Scientist: The target is an anti-sigma regulatory factor (Ser/Thr protein kinase) from Rugosimonospora: MASGSANWQEPPFVTMQRLTATDLDRVRQLITRITGLAGLEPDRVARLTLAVNEIATNAIQHGGGEAGVTIQIEADQVVIEVNDTGPGIPTDIAVDLPEPEATHGRGLWLANQLCDEVQLRSGATGTLVRLVMALA

The starting nanobody, numbered sequentially, is: QVQLQESGGGLVQPGGSLRLSCTASESSSGIFLEGWYRQISGKERELVARINIPGGKTDYSDSVKGRFTITRDNTKNTVYLQMNSLKRGDTAVYYCNAYYVEDLDLIEIWGQGTQVTVSS

Computed backbone of the complex, before any changes:
């Protein structure tokens, strides 16, 4: 089942691909500015930014050195997705995905403490983490 | 590179209506947080209305709430400000504002401004 199907009908406002470790400071600044402008309160901006930083760092370290980040502002929420491209694995093995804590455990646990909702999809084409913060 | 083109300003009597339009030169860059600001003579530029889009949360200054409505037509890449029940205090230059991202930089863009004059 595709976790992104709930919001895949609305295109992301910002898509950043092939991000490396040297891009993370700029990505954090961008997320902070965009989500703040969207009306997310400062404490929640800080929490979301920290969560994204942890997830993206893990994605870069364990996903082949690059990650993608998307930012979507919806009517009542901000959604950020972080993806990596893992090693090529046949798609027929996708149903035997590793446990989330095996690859992103600390970062994912932290994201769940910081964000309103966290969703994880991991498969042959890589890992996707979806982070949600309600607006007002 | 992205430009905002404003139109629809003019002279109107108190109680009248005007509709301002703001069209972006490109839609593929993910233009967002579109809004209208105004500068009343002798005052600082102030927010009038903003829309997060699409289908997004709208925000209005207290002085225009209930009289002005911001909407977006995605098919025309255009944001509208419907101004009803205009008052002399609404006389100002109205500016369209939006944001987009280019090469990991957040870019703020403004239109040229359109004059709205409410007088008898």
């Amino acid at each position: 089942m595709a976790s992104g199907s709930a919001n895949w009908q609305e295109p992301p406002f910002v898509t950043m691909q092939r991000l490396t470790a040297t891009d993370l400071d700029r990505v954090r600044q961008l997320i902070t500015r965009i989500t703040g402008l969207a009306g997310l309160e400062p404490d929640r901006v800080a929490r979301l930014t920290l969560a994204v930083n942890e997830i993206a760092t893990n994605a870069i370290q364990h996903g082949g050195g690059e990650a993608g980040v998307t930012i979507q502002i919806e009517a009542d929420q901000v959604v950020i997705e972080v993806n990596d491209t893992g090693p090529g694995i046949p798609t027929d093995i996708a149903v035997d995905l590793p446990e989330p804590e095996a690859t992103h455990g600390r970062g994912l646990w932290l994201a769940n403490q910081l964000c309103d909702e966290v969703q994880l999809r991991s498969g042959a084409t890589g890992t996707l983490v979806r982070l949600v913060m309600a607006l007002a | 590179q992205v430009q905002l083109q404003e139109s629809g300003g003019g002279l109107v009597q108190p109680g009248g209506s005007l509709r301002l339009s703001c069209t972006a030169s490109e839609s593929s860059s993910g233009i967002f947080l579109e809004g209208w600001y105004r500068q009343i003579s002798g005052k600082e530029r102030e927010l009038v209305a903003r829309i997060n889009i699409p289908g997004g949360k709208t925000d209005y200054s207290d002085s225009v709430k209930g009289r002005f409505t911001i909407t977006r037509d995605n098919t025309k890449n255009t944001v509208y400000l419907q101004m009803n029940s205009l008052k002399r205090g609404d006389t100002a230059v109205y500016y369209c504002n939006a944001y987009y991202v280019e090469d990991l930089d957040l870019i703020e863009i403004w239109g040229q401004g359109t004059q709205v004059t409410v007088s008898s």

Colleague: All structures and binding outcomes here are computed, not measured.

Scientist: Binder I53 and G56 in CDR2 graze target I73 and A75 respectively, while V101 in CDR3 rests on target V14 and L30. Suppose I53→T, G56→I and V101→I are present. Is this a poorer binder?

Colleague: Yes, predicted to be far poorer, so we keep the starting design. No reliable pose emerges, which leaves the cause unclear.

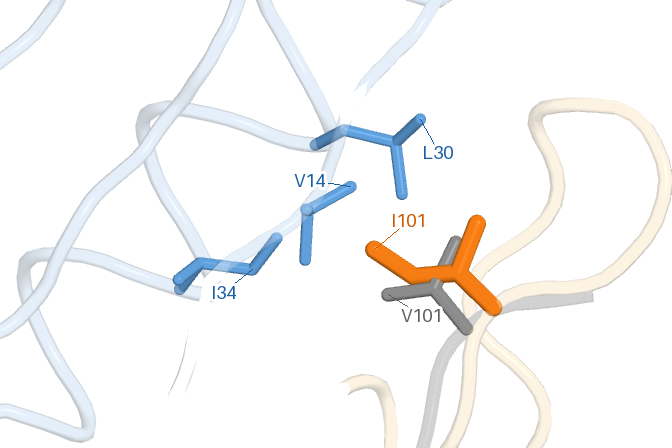
V101→I beside target V14, L30 and I34, with the old side chain gray, the new orange and target residues blue. In every panel, a dashed line is a polar contact in that particular model; only those that persist from model to model count as bonds in the text.

Scientist: Evaluate N52→I with I53→V. Both old residues brush target I73, and N52 also target A38.

Colleague: This mutant is predicted to far outperform the start and becomes the current lead. I52 settles against target A38 and I73, while V53 makes no lasting contact. Binder F32 gains target L37, and binder D103 forms a salt bridge with target R26. Isoleucine plausibly suits the nonpolar patch better than an amide, though neither change is isolated.

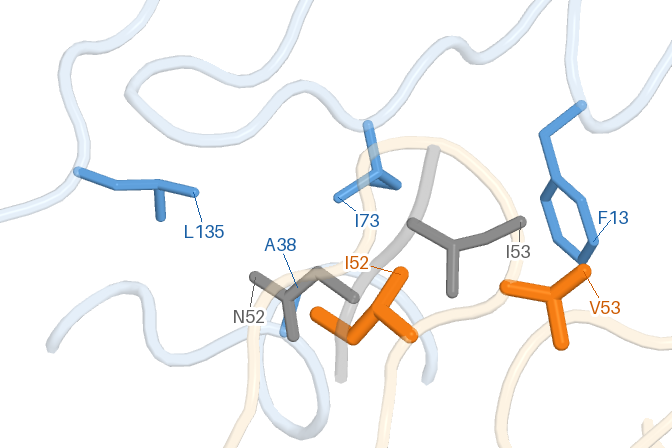
N52→I and I53→V near target F13, A38 and I73.

Scientist: Is binding impaired by F32→S with I52→K? F32 in CDR1 lies against target F13, I34 and L37, and I52 against target A38 and I73.

Colleague: Yes, severely in the prediction. The mutant finds no convincing placement, probably because a small hydroxyl and a charged amine replace hydrophobic contacts poorly.

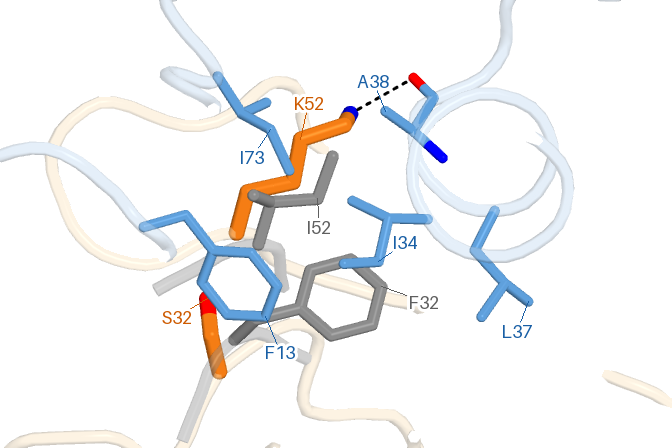
F32→S and I52→K among target F13, I34, L37, A38 and I73.

Scientist: Suppose we have P54→I, G55→L and L104→I. P54 touches target F13, G55 skims target I73 and A75, and L104 meets target M16, L19, D23, R26 and V27. A poorer binder?

Colleague: Yes, predicted poorer. I54 keeps target F13 and L55 contacts target I73 and E74, but I104 loses target V27, and binder V101 loses target L30. Branching nearer the backbone at 104 may fit less well, or CDR2 may need proline and glycine for its shape.

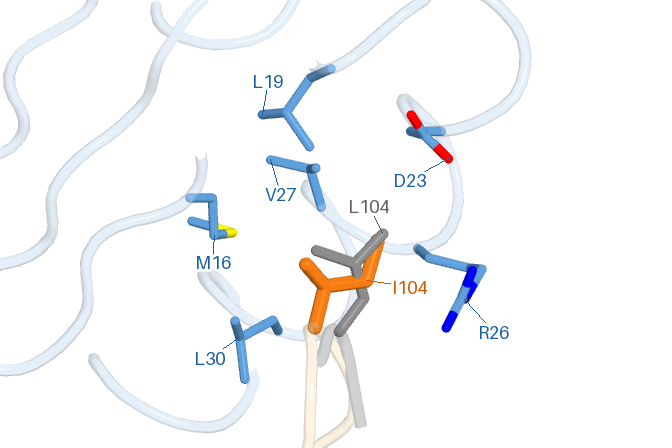
L104→I beside target M16, L19, R26 and V27.

Scientist: How do I52→Y and D103→E compare with the current lead? They replace the residues contacting target A38 and I73 and pairing with target R26.

Colleague: The mutant is expected to underperform. Y52 keeps both contacts and hydrogen-bonds to target L37's backbone, but E103 hardly reaches R26, and binder F32 and V101 lose target F13. The bulky ring may displace its neighbours, or the longer acid may pair badly.

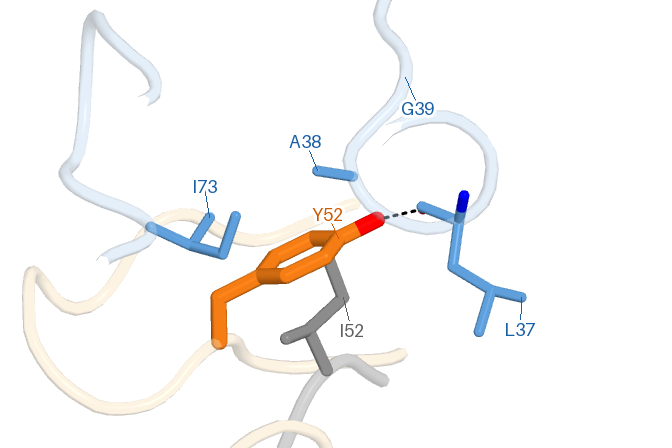
I52→Y near target L37, A38 and I73.

Scientist: Do G30→R, I52→N and P54→Q impair binding? G30 grazes target F13, P54 rests on it, and I52 meets target A38 and I73.

Colleague: Yes, modelled binding is greatly impaired, with no dependable pose. Polar side chains probably suit this greasy surface poorly.

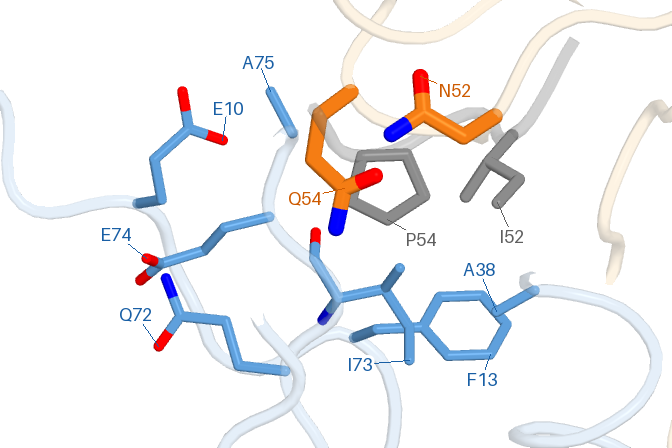
P54→Q and I52→N, laid onto the earlier pose, near target F13, A38 and I73.

Scientist: Suppose we take S29→V, F32→Y and I52→Y. S29 brushes target F13, F32 covers target F13, I34 and L37, and I52 touches target A38 and I73. Is binding poorer?

Colleague: Yes, predicted far poorer. The binder shifts: Y32 moves to target P12 and V14 and hydrogen-bonds to F13's backbone, Y52 meets target L37, A38 and G39, and V29 skims target G4 and A6. Perhaps the original site cannot accommodate the tyrosines.

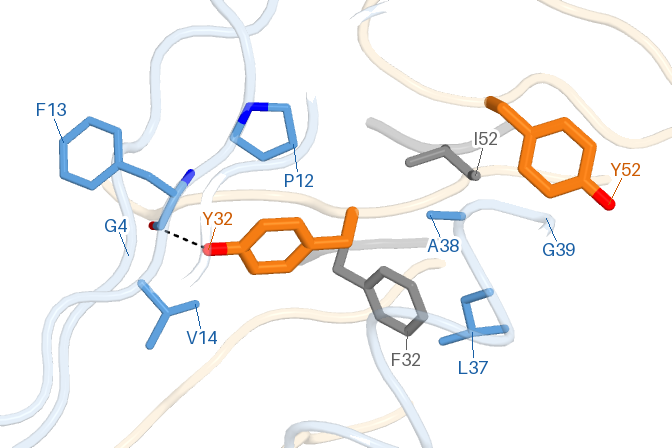
F32→Y and I52→Y near target P12, F13, V14 and L37.

Scientist: Evaluate G30→N, I31→F and L104→W. G30 and I31 only graze target F13, while L104 contacts target M16, L19, D23, R26 and V27.

Colleague: This is predicted to outperform the current lead and replaces it. N30 lies against target F13 and hydrogen-bonds to its backbone, F31 stays marginal, and W104 trades target V27 for Q17. The new bond and broad indole may both help, even though binder D103 and D105 lose their salt bridges to target R26.

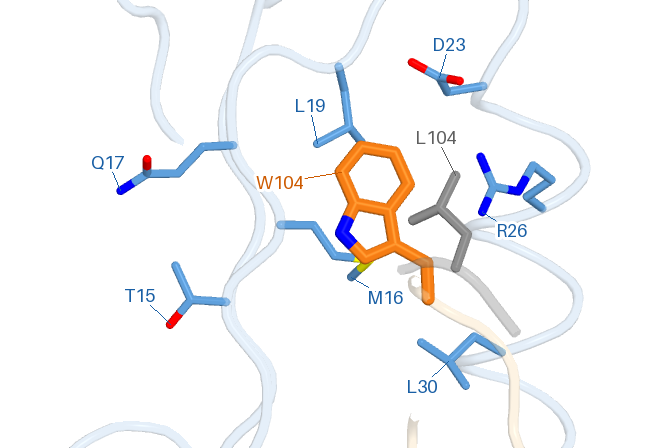
L104→W among target M16, Q17, L19, D23 and R26.

Scientist: Is binding impaired by L33→F, I52→L and Y99→D? L33 and Y99 both lean on target L37, and I52 on target A38.

Colleague: Yes, predicted binding falls sharply, and no trustworthy pose remains. A carboxylate beside nonpolar target L37 is a plausible cause, though the other changes may also spoil the fit.

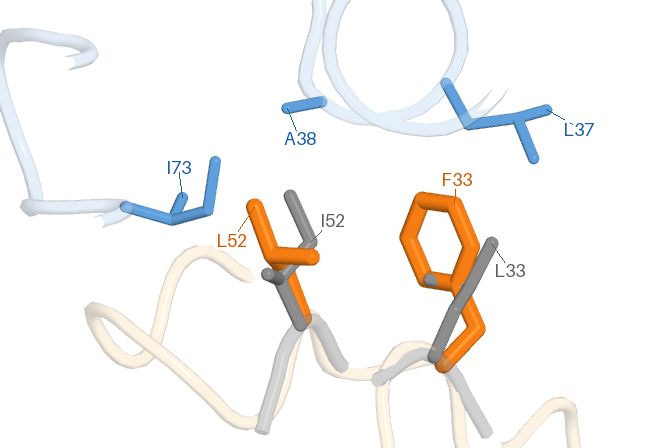
I52→L and L33→F beside target L37, A38 and I73.

Scientist: Suppose F32→R, Y99→L and W104→Y are present. F32 now contacts target F13, I34, L37 and A38, Y99 target L37, and W104 the target patch around M16 and R26. A poorer binder?

Colleague: Yes, far poorer as modelled, and the pose moves. L99 keeps target L37 and Y104 hydrogen-bonds to target Q17's backbone, but R32 holds nothing steadily. Losing the phenyl ring likely matters.

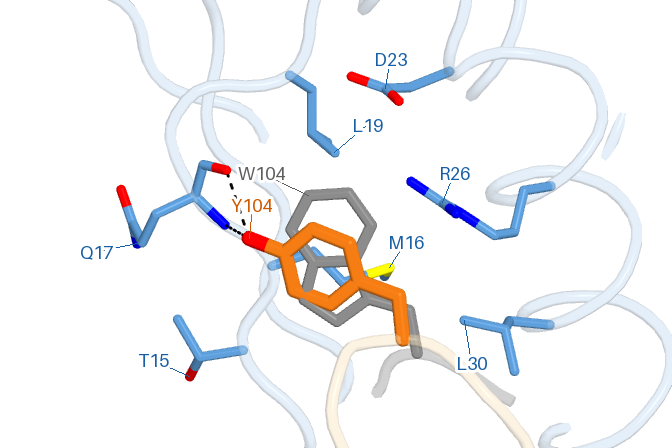
W104→Y near target M16, Q17, L19 and R26.

Scientist: How do F31→S and V101→S fare? F31 skims target F13, and V101 sits against target F13 and V14.

Colleague: They are expected to underperform the current lead. S31 remains peripheral. S101 hydrogen-bonds to target F13's backbone but gives up V14, and binder N30 loses its own bond to F13. Exchanging one hydrogen bond for another may not repay the lost packing.

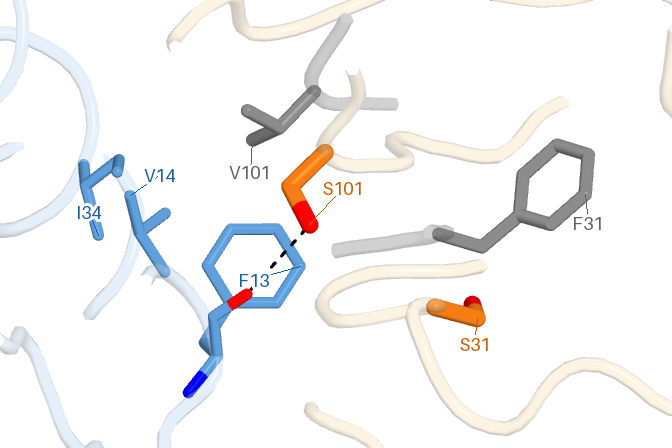
V101→S and F31→S beside target F13, V14 and I34.

Scientist: Do D103→Y, D105→W and L106→Y impair binding? D103's backbone bonds to target R26, D105 grazes target L30 and R33, and L106 contacts target I34 and R33, with a backbone bond to the latter.

Colleague: Yes, heavily in the prediction, which gives no credible pose. The aromatics may crowd the target helix, and they remove negative charge near its arginines.

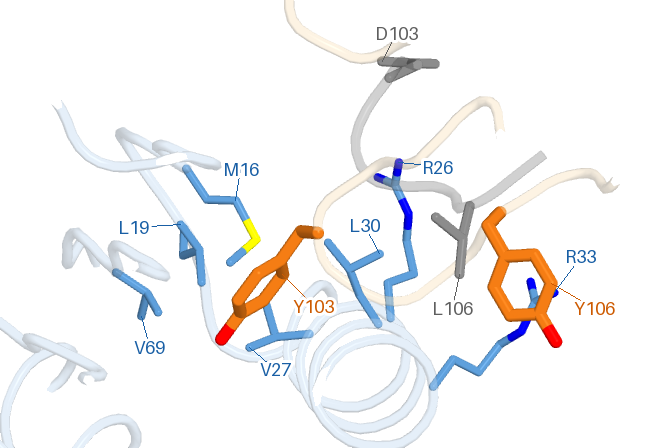
L106→Y and D103→Y, laid onto the earlier pose, near target R26, L30 and R33.

Scientist: Evaluate F31→Y, E34→M and E102→R. F31 brushes target F13, and neither glutamate touches the target consistently.

Colleague: The mutant is predicted to do better and becomes the current lead. Y31 still only brushes F13, and M34 and R102 make no stable contact, so the contacts don't explain the gain.

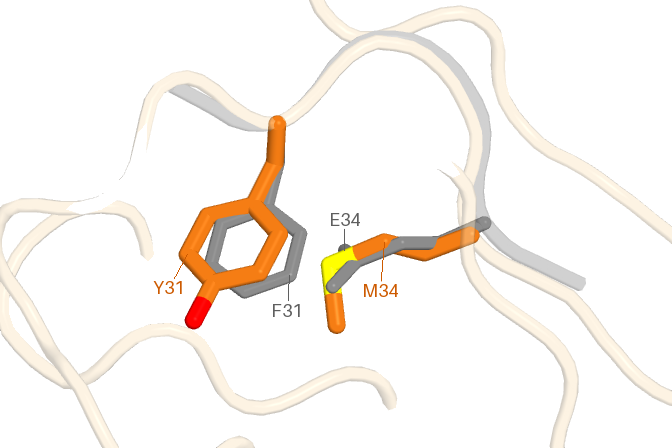
F31→Y and E34→M, with no target residue close enough to draw.

Scientist: Suppose we add Y31→V, F32→V and P54→T. Y31 grazes target F13, F32 covers target F13, I34, L37 and A38, and P54 meets target F13 and I73. Is binding poorer?

Colleague: Yes, predicted far poorer. The new residues make only glancing contacts, and binder N30 and V101 lose target F13. The smaller side chain at 32 probably leaves that site underfilled.

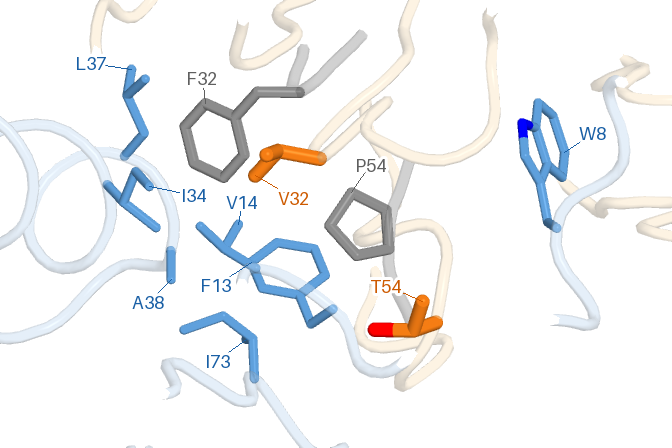
F32→V and P54→T near target W8, F13, I34 and I73.

Scientist: Is binding impaired by F32→G with G55→D? F32 holds that same patch, while G55 skims target I73, E74 and A75.

Colleague: Yes, computed binding is much worse. G32 scarcely reaches target F13, D55 only grazes target A75, and binder P54 loses target F13 and I73. Removing the ring likely leaves a cavity, and target E74 may repel the aspartate.

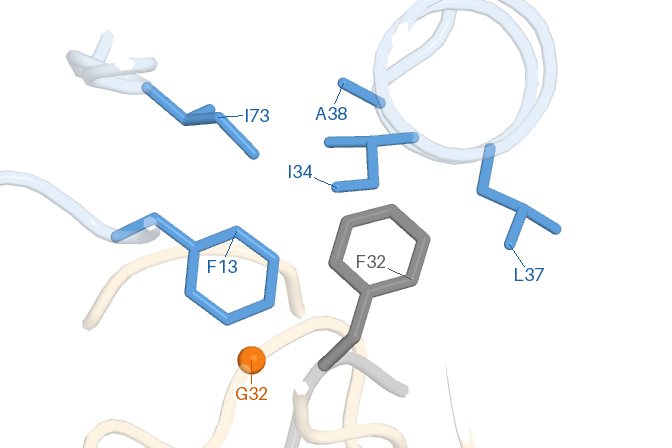
F32→G among target F13, I34, L37 and A38.

Scientist: Which design is best overall?

Colleague: The one carrying G30→N, I31→Y, E34→M, N52→I, I53→V, E102→R and L104→W, predicted to bind far better than the start: QVQLQESGGGLVQPGGSLRLSCTASESSSNYFLMGWYRQISGKERELVARIIVPGGKTDYSDSVKGRFTITRDNTKNTVYLQMNSLKRGDTAVYYCNAYYVRDWDLIEIWGQGTQVTVSS

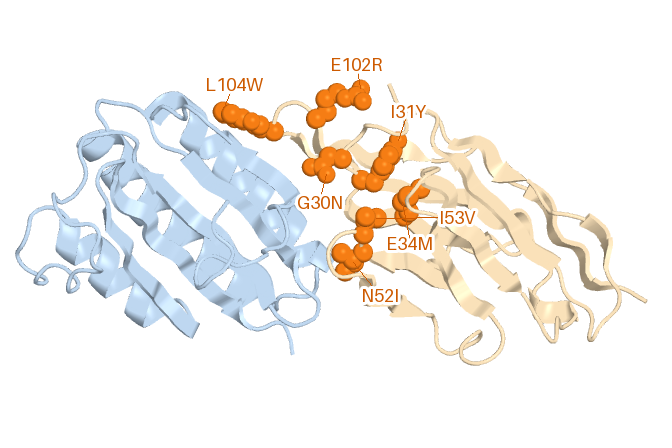
The final complex, with the target pale blue, the binder pale orange and side chains that differ from the start as orange spheres.

Scientist: What does this target want from a binder?

Colleague: The predictions favor mostly hydrophobic contact around target F13, I34, L37 and A38. On the binder, that means phenylalanine at 32, isoleucine at 52, proline at 54, tyrosine at 99 and valine at 101. They also favor binder N30 bonding to target F13's backbone, a large nonpolar residue such as tryptophan at 104 by target M16 and L19, and leucine at 106 against target R33 and I34. Salt bridges to target R26 appear dispensable.

They disfavor replacing binder F32, putting polar or charged residues at the nonpolar contacts, and loading 103, 105 and 106 with aromatics together. Since every mutant combines changes, each single-position preference remains an inference.